The target was a GNAT acetyltransferase domain-containing protein from Bacillota: MVGSRIIGSVRAYEENNTCKVGKLIVHPDYENKGIATRLMSELEARFQHCKRYELYTGFKSERNLYLYDKLGYRKFKTIEVHDHLSFVYLEKYR

The starting design was a 69-residue minibinder: QKFTAIELANEYIQGGEPPSKERTQFYLDFFKKLEGRSRREIIEAYLELLLKMAKGYTMRFIKVPSENQ

The two are predicted to dock like this:
Amino acid sequence: MVGSRIIGSVRAYEENNTCKVGKLIVHPDYENKGIATRLMSELEARFQHCKRYELYTGFKSERNLYLYDKLGYRKFKTIEVHDHLSFVYLEKYR
Amino acid sequence: QKFTAIELANEYIQGGEPPSKERTQFYLDFFKKLEGRSRREIIEAYLELLLKMAKGYTMRFIKVPSENQ
């Protein structure tokens, strides 16, 4: 088999019964195929013992904000971390 | 579609670990090198970066066979 390339990712770790999710990325050629939803579902199932899932994304990340809203995540705070750079925090409870 | 590093960071950064000045600056420096690049180039570079930074996380990657490249 010739080599392979990465077209999607997600990662997480657990802290205090909260699953801290991040780096949900899908390559543009593979968008709109349910891959991001599948990655999140698989990750949440792997951390199904957590009572809460939390993540942040850049303020202008409209694709991510739309996706997370559809997955049942709700915004709960926004923090400016650098001049003109803000992160929106989202959470989902089991 | 030319965006500054700050605009790229506002669009592409996502995570779960606590922000810090050092981590924020790291991503600003990373995106600075990508100003003027297409969305495809930016996302490909970001995915490649994440492969190098997987330690300490539960990671899930989706891979496909490489075409002629």
């Amino acid at each position: 088999m010739v080599g392979s390339r990465i077209i999607g990712s997600v990662r997480a770790y657990e802290e205090n019964n909260t699953c801290k999710v991040g780096k949900l990325i899908v390559h543009p050629d593979y968008e709109n195929k349910g891959i991001a939803t599948r990655l999140m579902s698989e990750l949440e199932a792997r951390f199904q013992h957590c009572k809460r899932y939390e993540l942040y994304t850049g303020f202008k990340s409209e694709r991510n904000l739309y996706l997370y809203d559809k997955l049942g995540y709700r915004k709960f705070k926004t923090i400016e971390v650098h001049d003109h750079l803000s992160f929106v925090y989202l959470e989902k409870y089991r | 579609q030319k965006f500054t590093a700050i605009e790229l960071a506002n669009e592409y950064i996502q995570g779960g670990e606590p922000p810090s000045k050092e981590r924020t600056q790291f991503y600003l420096d990373f995106f600075k090198k990508l100003e003027g690049r297409s969305r495809r180039e930016i996302i490909e570079a970001y995915l490649e970066l994440l492969l190098k930074m997987a330690k300490g996380y539960t990671m899930r990657f989706i891979k496909v066979p490489s075409e002629n490249q």

The binder's C-terminal strand paired with the target's N-terminal strand, and its third helix lay across target Ile6, Ile7, Ile25 and Pro28. Its first helix and the following loop reached target Lys23, Tyr56 to Ser61, and His84 to Phe87. All structures and outcomes here are a model's predictions, plausible but never verified by measurement.

In round 1, p.Ile13Leu/p.Arg60Leu was predicted to bind better and became the running best. On the binder's strand, Leu60 gave up a salt bridge to target Glu42 and contact with Leu39, settling against target Glu42, Leu43 and Arg46. In the loop, Leu13 stayed against target Phe87. Removing a positive charge near target Arg46 may have helped, but neither swap was tested alone.

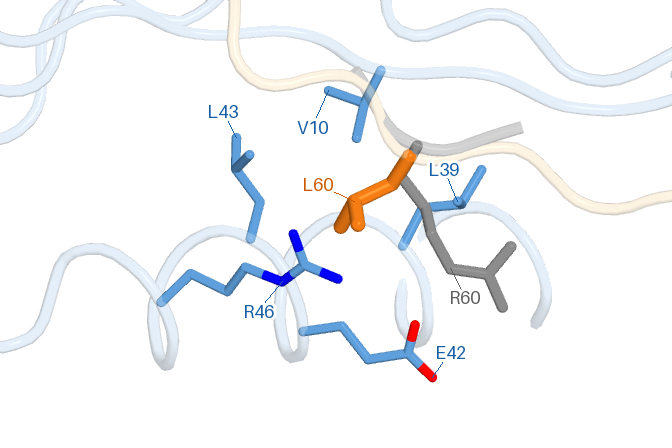
The p.Arg60Leu swap (old side chain gray, new orange) beside target Val10, Leu39, Glu42, Leu43 and Arg46 (blue). The close-ups each come from a single predicted structure, whose polar contacts are dashed; the text counts only contacts that most of the models share.

Round 2 tried p.Glu67Pro, which was predicted to be harmless. The glutamate in the binder's tail had only grazed target Met1, and proline made no lasting contact, so little seemed to be at stake. The swap was not kept.

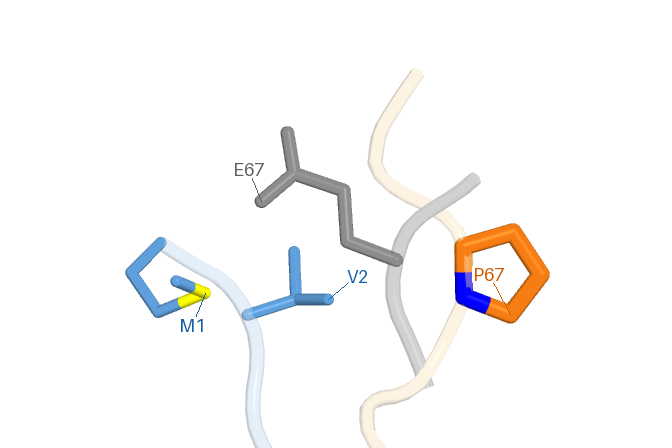
The p.Glu67Pro swap near target Met1 and Val2.

With p.Asn10Leu/p.Arg39Glu in round 3, predicted binding was about the same, and the running best stood. In the first helix, Leu10 lost asparagine's hydrogen bonds to the backbone of target His84 and Ser86 but lay against target Gly58 and Phe59. In the third helix, Glu39 exchanged a salt bridge with target Glu31 for contact with target Pro28. New packing may have offset the polar losses.

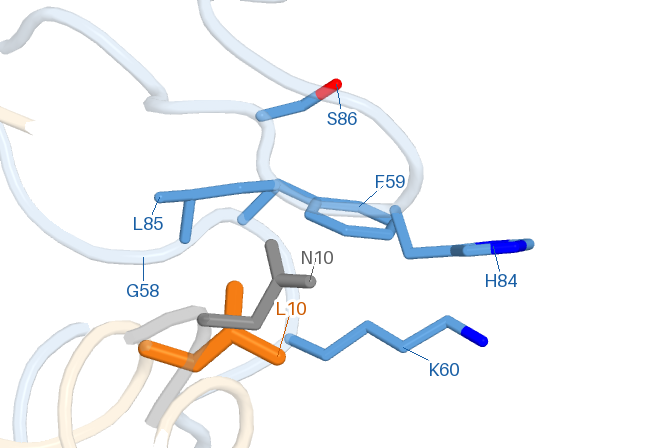
The p.Asn10Leu swap between target Gly58 to Lys60 and His84 to Ser86.

The round 4 pair, p.Ile43Leu/p.Leu60Asp, was predicted to be tolerated and was not carried forward. Leu43, in the third helix, touched target Pro28 as isoleucine had. Asp60 lost both the backbone hydrogen bond to target Val10 and leucine's packing. The lack of a net penalty suggested that a hydrophobic side chain was not essential at binder position 60.

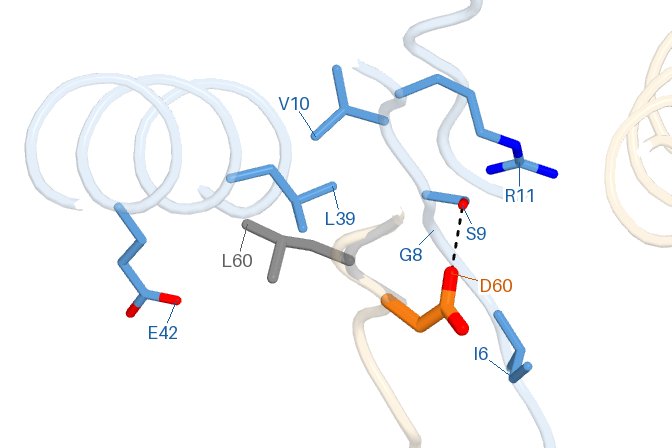
The p.Leu60Asp swap near target Gly8, Ser9, Val10, Leu39 and Glu42.

Round 5 introduced p.Glu17Leu, and predicted binding was weaker. This binder loop residue kept its backbone hydrogen bond to target Tyr56 and gained contact with target Tyr13, but its salt bridge to target Arg11 disappeared, as did binder Tyr57's hydrogen bond to that arginine. Nonpolar contact apparently could not replace the charge pairing, and Glu17 stayed.

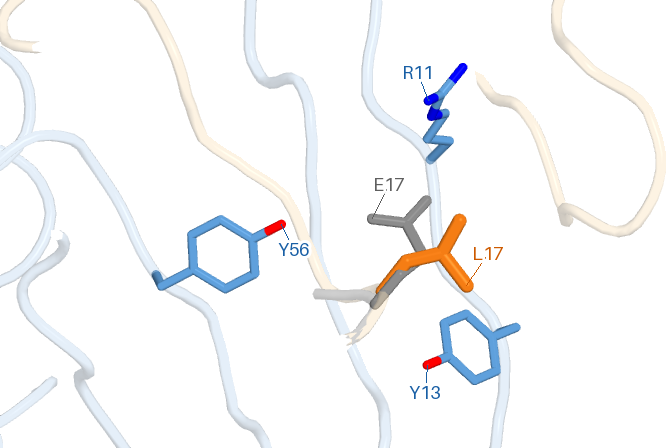
The p.Glu17Leu swap with target Arg11, Tyr13 and Tyr56.

In round 6, p.Ser66Gln was expected neither to help nor to hurt. The longer side chain in the binder's tail reached target Arg5, while the backbone hydrogen bond to target Gly3 persisted. The added contact seemed to matter little, and serine remained.

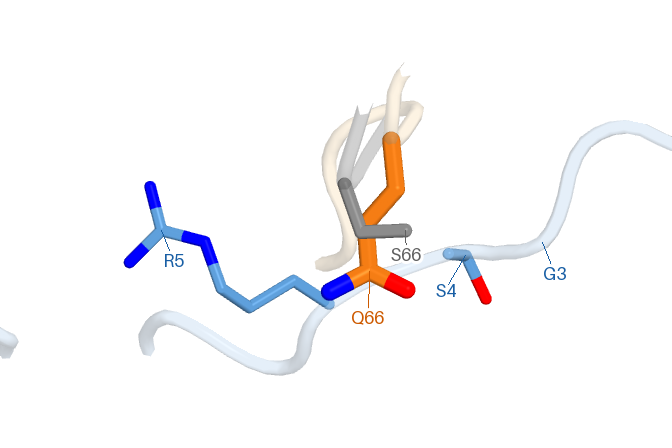
The p.Ser66Gln swap beside target Gly3, Ser4 and Arg5.

Round 7 combined p.Ile62Ser/p.Lys63Tyr, leaving predicted binding essentially unchanged. On the binder's strand, Ser62 lost hydrophobic contact with target Ile7 and Leu39 but kept its backbone pairing with target Ile7 and Gly8. Tyr63 touched target Ser4 as well as Ile6. The pairing may have mattered more than the side chains, or the swaps may have cancelled out. Neither was retained.

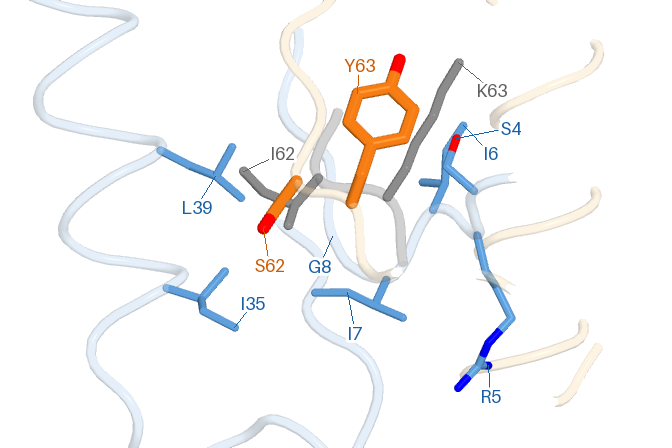
The p.Ile62Ser/p.Lys63Tyr swaps along target Ser4 to Gly8, with Ile35 and Leu39.

For p.Tyr46Phe/p.Ser66Glu in round 8, the predicted effect was neutral, so the running best held. Phe46, in the third helix, stayed on target Ile25 and also met target Lys23, suggesting that the hydroxyl was dispensable. Glu66 reproduced serine's contacts with target Gly3 and Ser4.

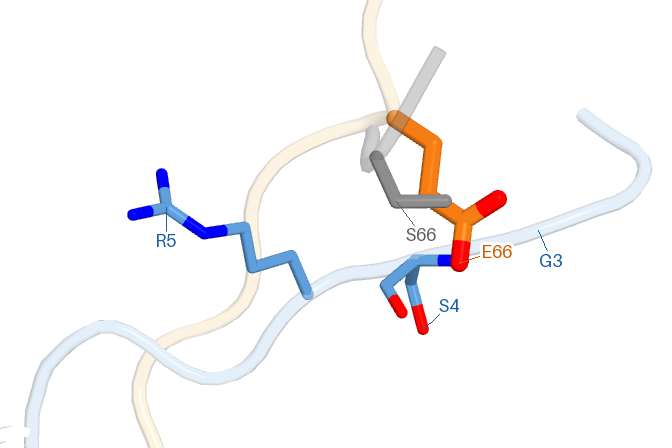
The p.Ser66Glu swap beside target Gly3, Ser4 and Arg5.

Round 9 tested p.Phe61Arg, which was predicted to be advantageous and entered the running best. On the binder's strand, phenylalanine had rested on target Ile6 and Ser9, whereas arginine touched only Ile6 in this model. The contacts did not explain the gain, although a charged side chain might suit a partly exposed position better than an aromatic ring.

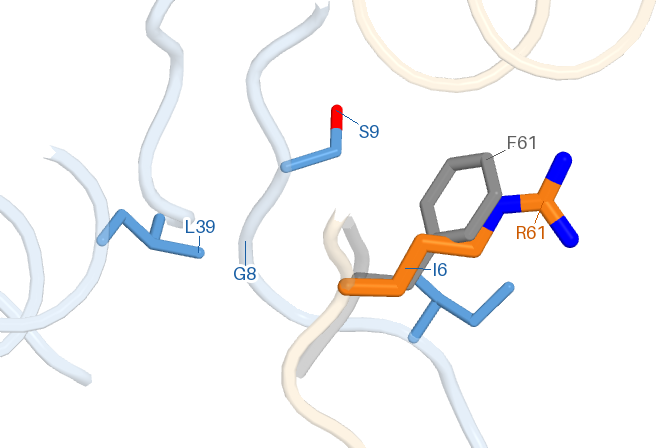
The p.Phe61Arg swap near target Ile6, Gly8, Ser9 and Leu39.

In round 10, p.Asn10His was predicted to bind about equally well and was set aside. From the binder's first helix, histidine hydrogen-bonded to the backbone of target Phe59, Lys60 and His84 and still lay against target Leu85. The bond to target Ser86 was lost, and the network appeared rearranged without net benefit.

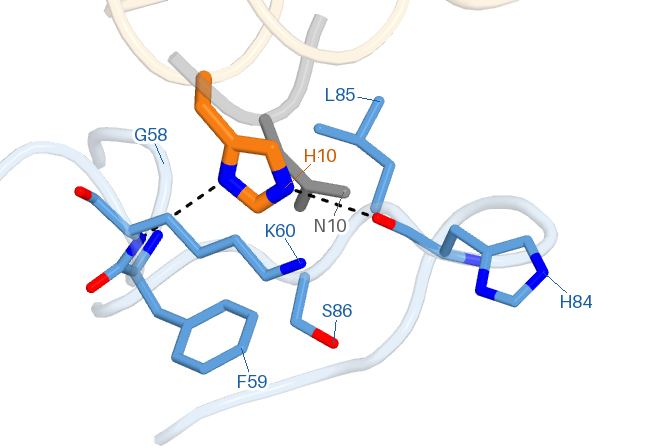
The p.Asn10His swap among target Gly58, Phe59, Lys60, His84 and Leu85.

Round 11 applied p.Ser66Glu alone, and it was predicted to be harmless but no improvement. Glutamate lost serine's hydrogen bond to the backbone of target Ser4 yet kept the main-chain pairing with target Gly3, which needs no particular side chain. The binder retained Ser66.

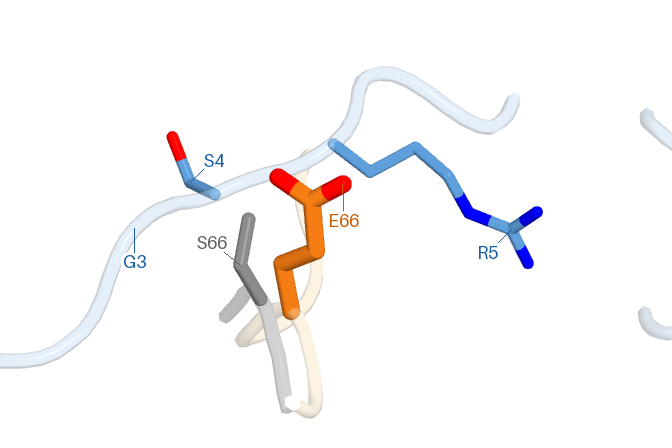
The p.Ser66Glu swap against target Gly3 to Arg5.

The round 12 swap, p.Ile43Phe, was expected to help and was carried forward. In the binder's third helix, isoleucine had touched target Ile25 and Pro28. Phenylalanine kept these contacts and extended to target Ile7, Val26 and His27. The broad ring probably covered this largely nonpolar patch more fully than either isoleucine or the leucine of round 4.

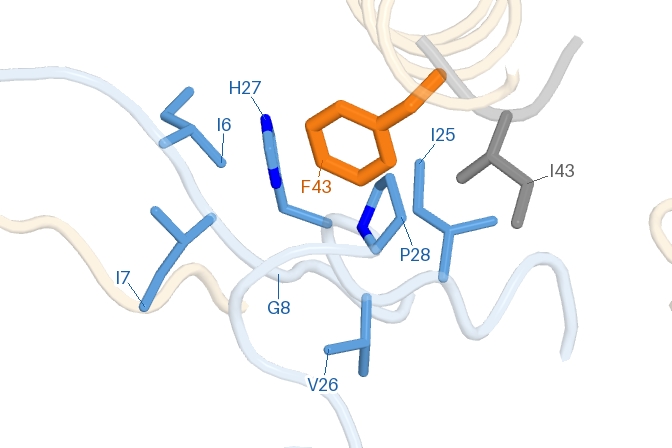
The p.Ile43Phe swap with target Ile7 and Ile25 to Pro28.

After p.Gln14Thr in round 13, predicted binding hardly moved. In the binder's loop, the shorter threonine lost hydrogen bonds to target Tyr68 and the Leu24 backbone, but bonded to the backbone of target Lys23 and stayed against Thr57. A smaller polar residue apparently sufficed, though the running best kept Gln14.

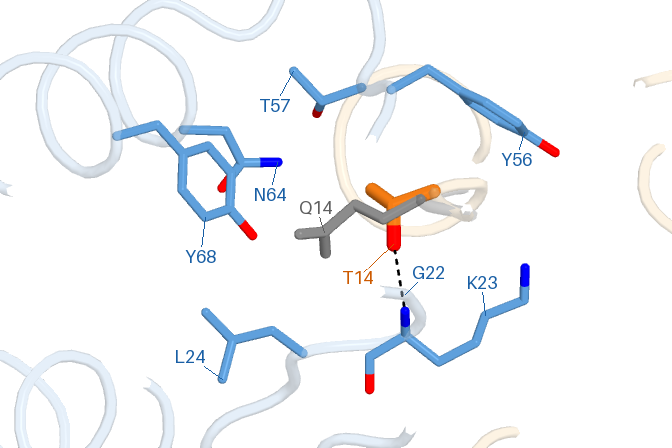
The p.Gln14Thr swap among target Lys23, Leu24, Thr57 and Tyr68.

Round 14 brought p.Ile62Tyr/p.Ser66Phe, a pair predicted to be tolerated without gain. Tyr62 preserved the strand pairing and contact with target Ile7, Ile35 and Leu39, and hydrogen-bonded to target Arg38. Phe66 reached target Arg5, as glutamine had. Both positions seemed to have room for a ring without needing one, and neither swap was adopted.

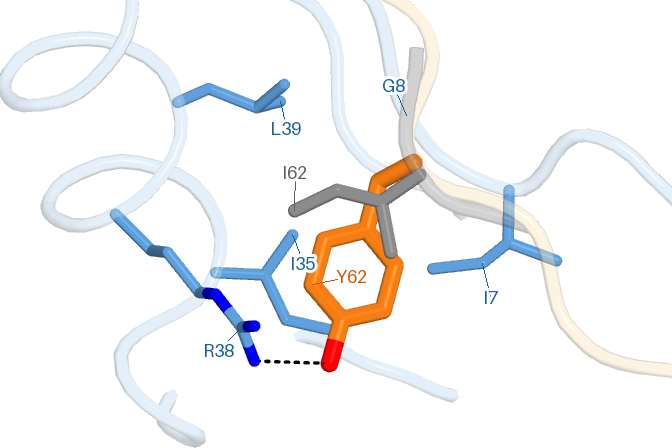
The p.Ile62Tyr swap beside target Ile7, Gly8, Ile35, Arg38 and Leu39.

In round 15, p.Pro65Val made little difference to predicted binding and was dropped. At the end of the binder's strand, proline had only brushed target Gly3 and Ser4. Valine met target Val2, while binder Ser66 lost contact with target Ser4, perhaps an even exchange.

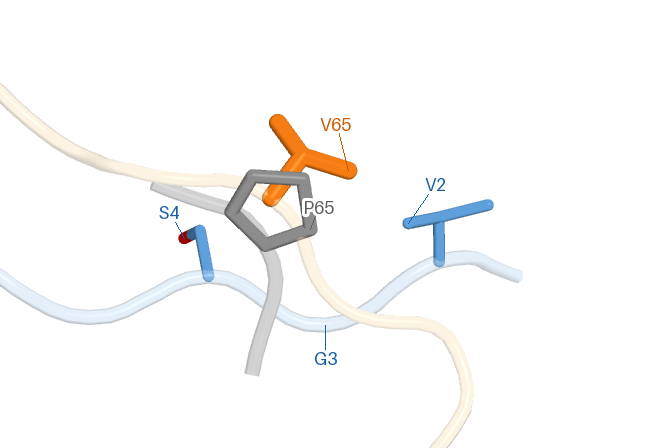
The p.Pro65Val swap near target Val2, Gly3 and Ser4.

Round 16 tried p.Thr58Phe, which was predicted to bind no better or worse, and threonine stayed. This binder strand position kept its backbone pairing with target Ala12, and the ring extended from target Phe47 to Leu43 and Arg46. The contacts did not reveal why the extra packing brought no advantage.

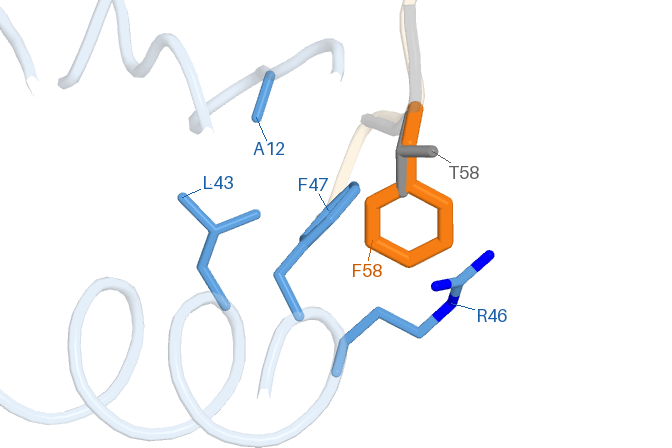
The p.Thr58Phe swap with target Ala12, Leu43, Arg46 and Phe47.

The overall best design came from round 12, carried p.Ile13Leu/p.Ile43Phe/p.Arg60Leu/p.Phe61Arg, and was predicted to bind far better than the start, with a confidently modelled interface: QKFTAIELANEYLQGGEPPSKERTQFYLDFFKKLEGRSRREIFEAYLELLLKMAKGYTMLRIKVPSENQ

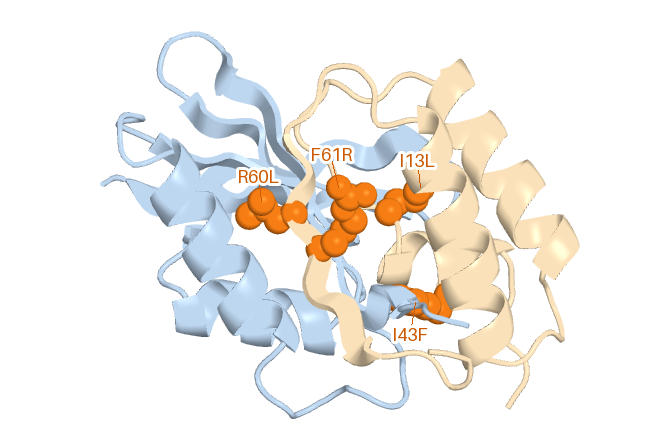
The final complex, with the target pale blue, the binder pale orange and side chains that differ from the start as orange spheres.

For this target, the predictions favored a binder strand paired through the backbone of residues 58, 60, 62 and 64, a third helix covering the nonpolar surface around target Ile25, and a loop at residues 14 to 17 hydrogen-bonded near target Lys23 and Tyr56. The clearest side-chain preferences in the binder were an acidic residue at 17 facing target Arg11, an aromatic ring at 43, and arginine over phenylalanine at 61. Leucines at 13 and 60 were favored only as a pair.

Binder positions 10, 14, 58, 62 and 65 to 67 accepted other side chains with little predicted change, and added bulk at 58, 62 or 66 brought no evident benefit. The predictions argued chiefly against trading the salt bridge at binder position 17 for hydrophobic contact.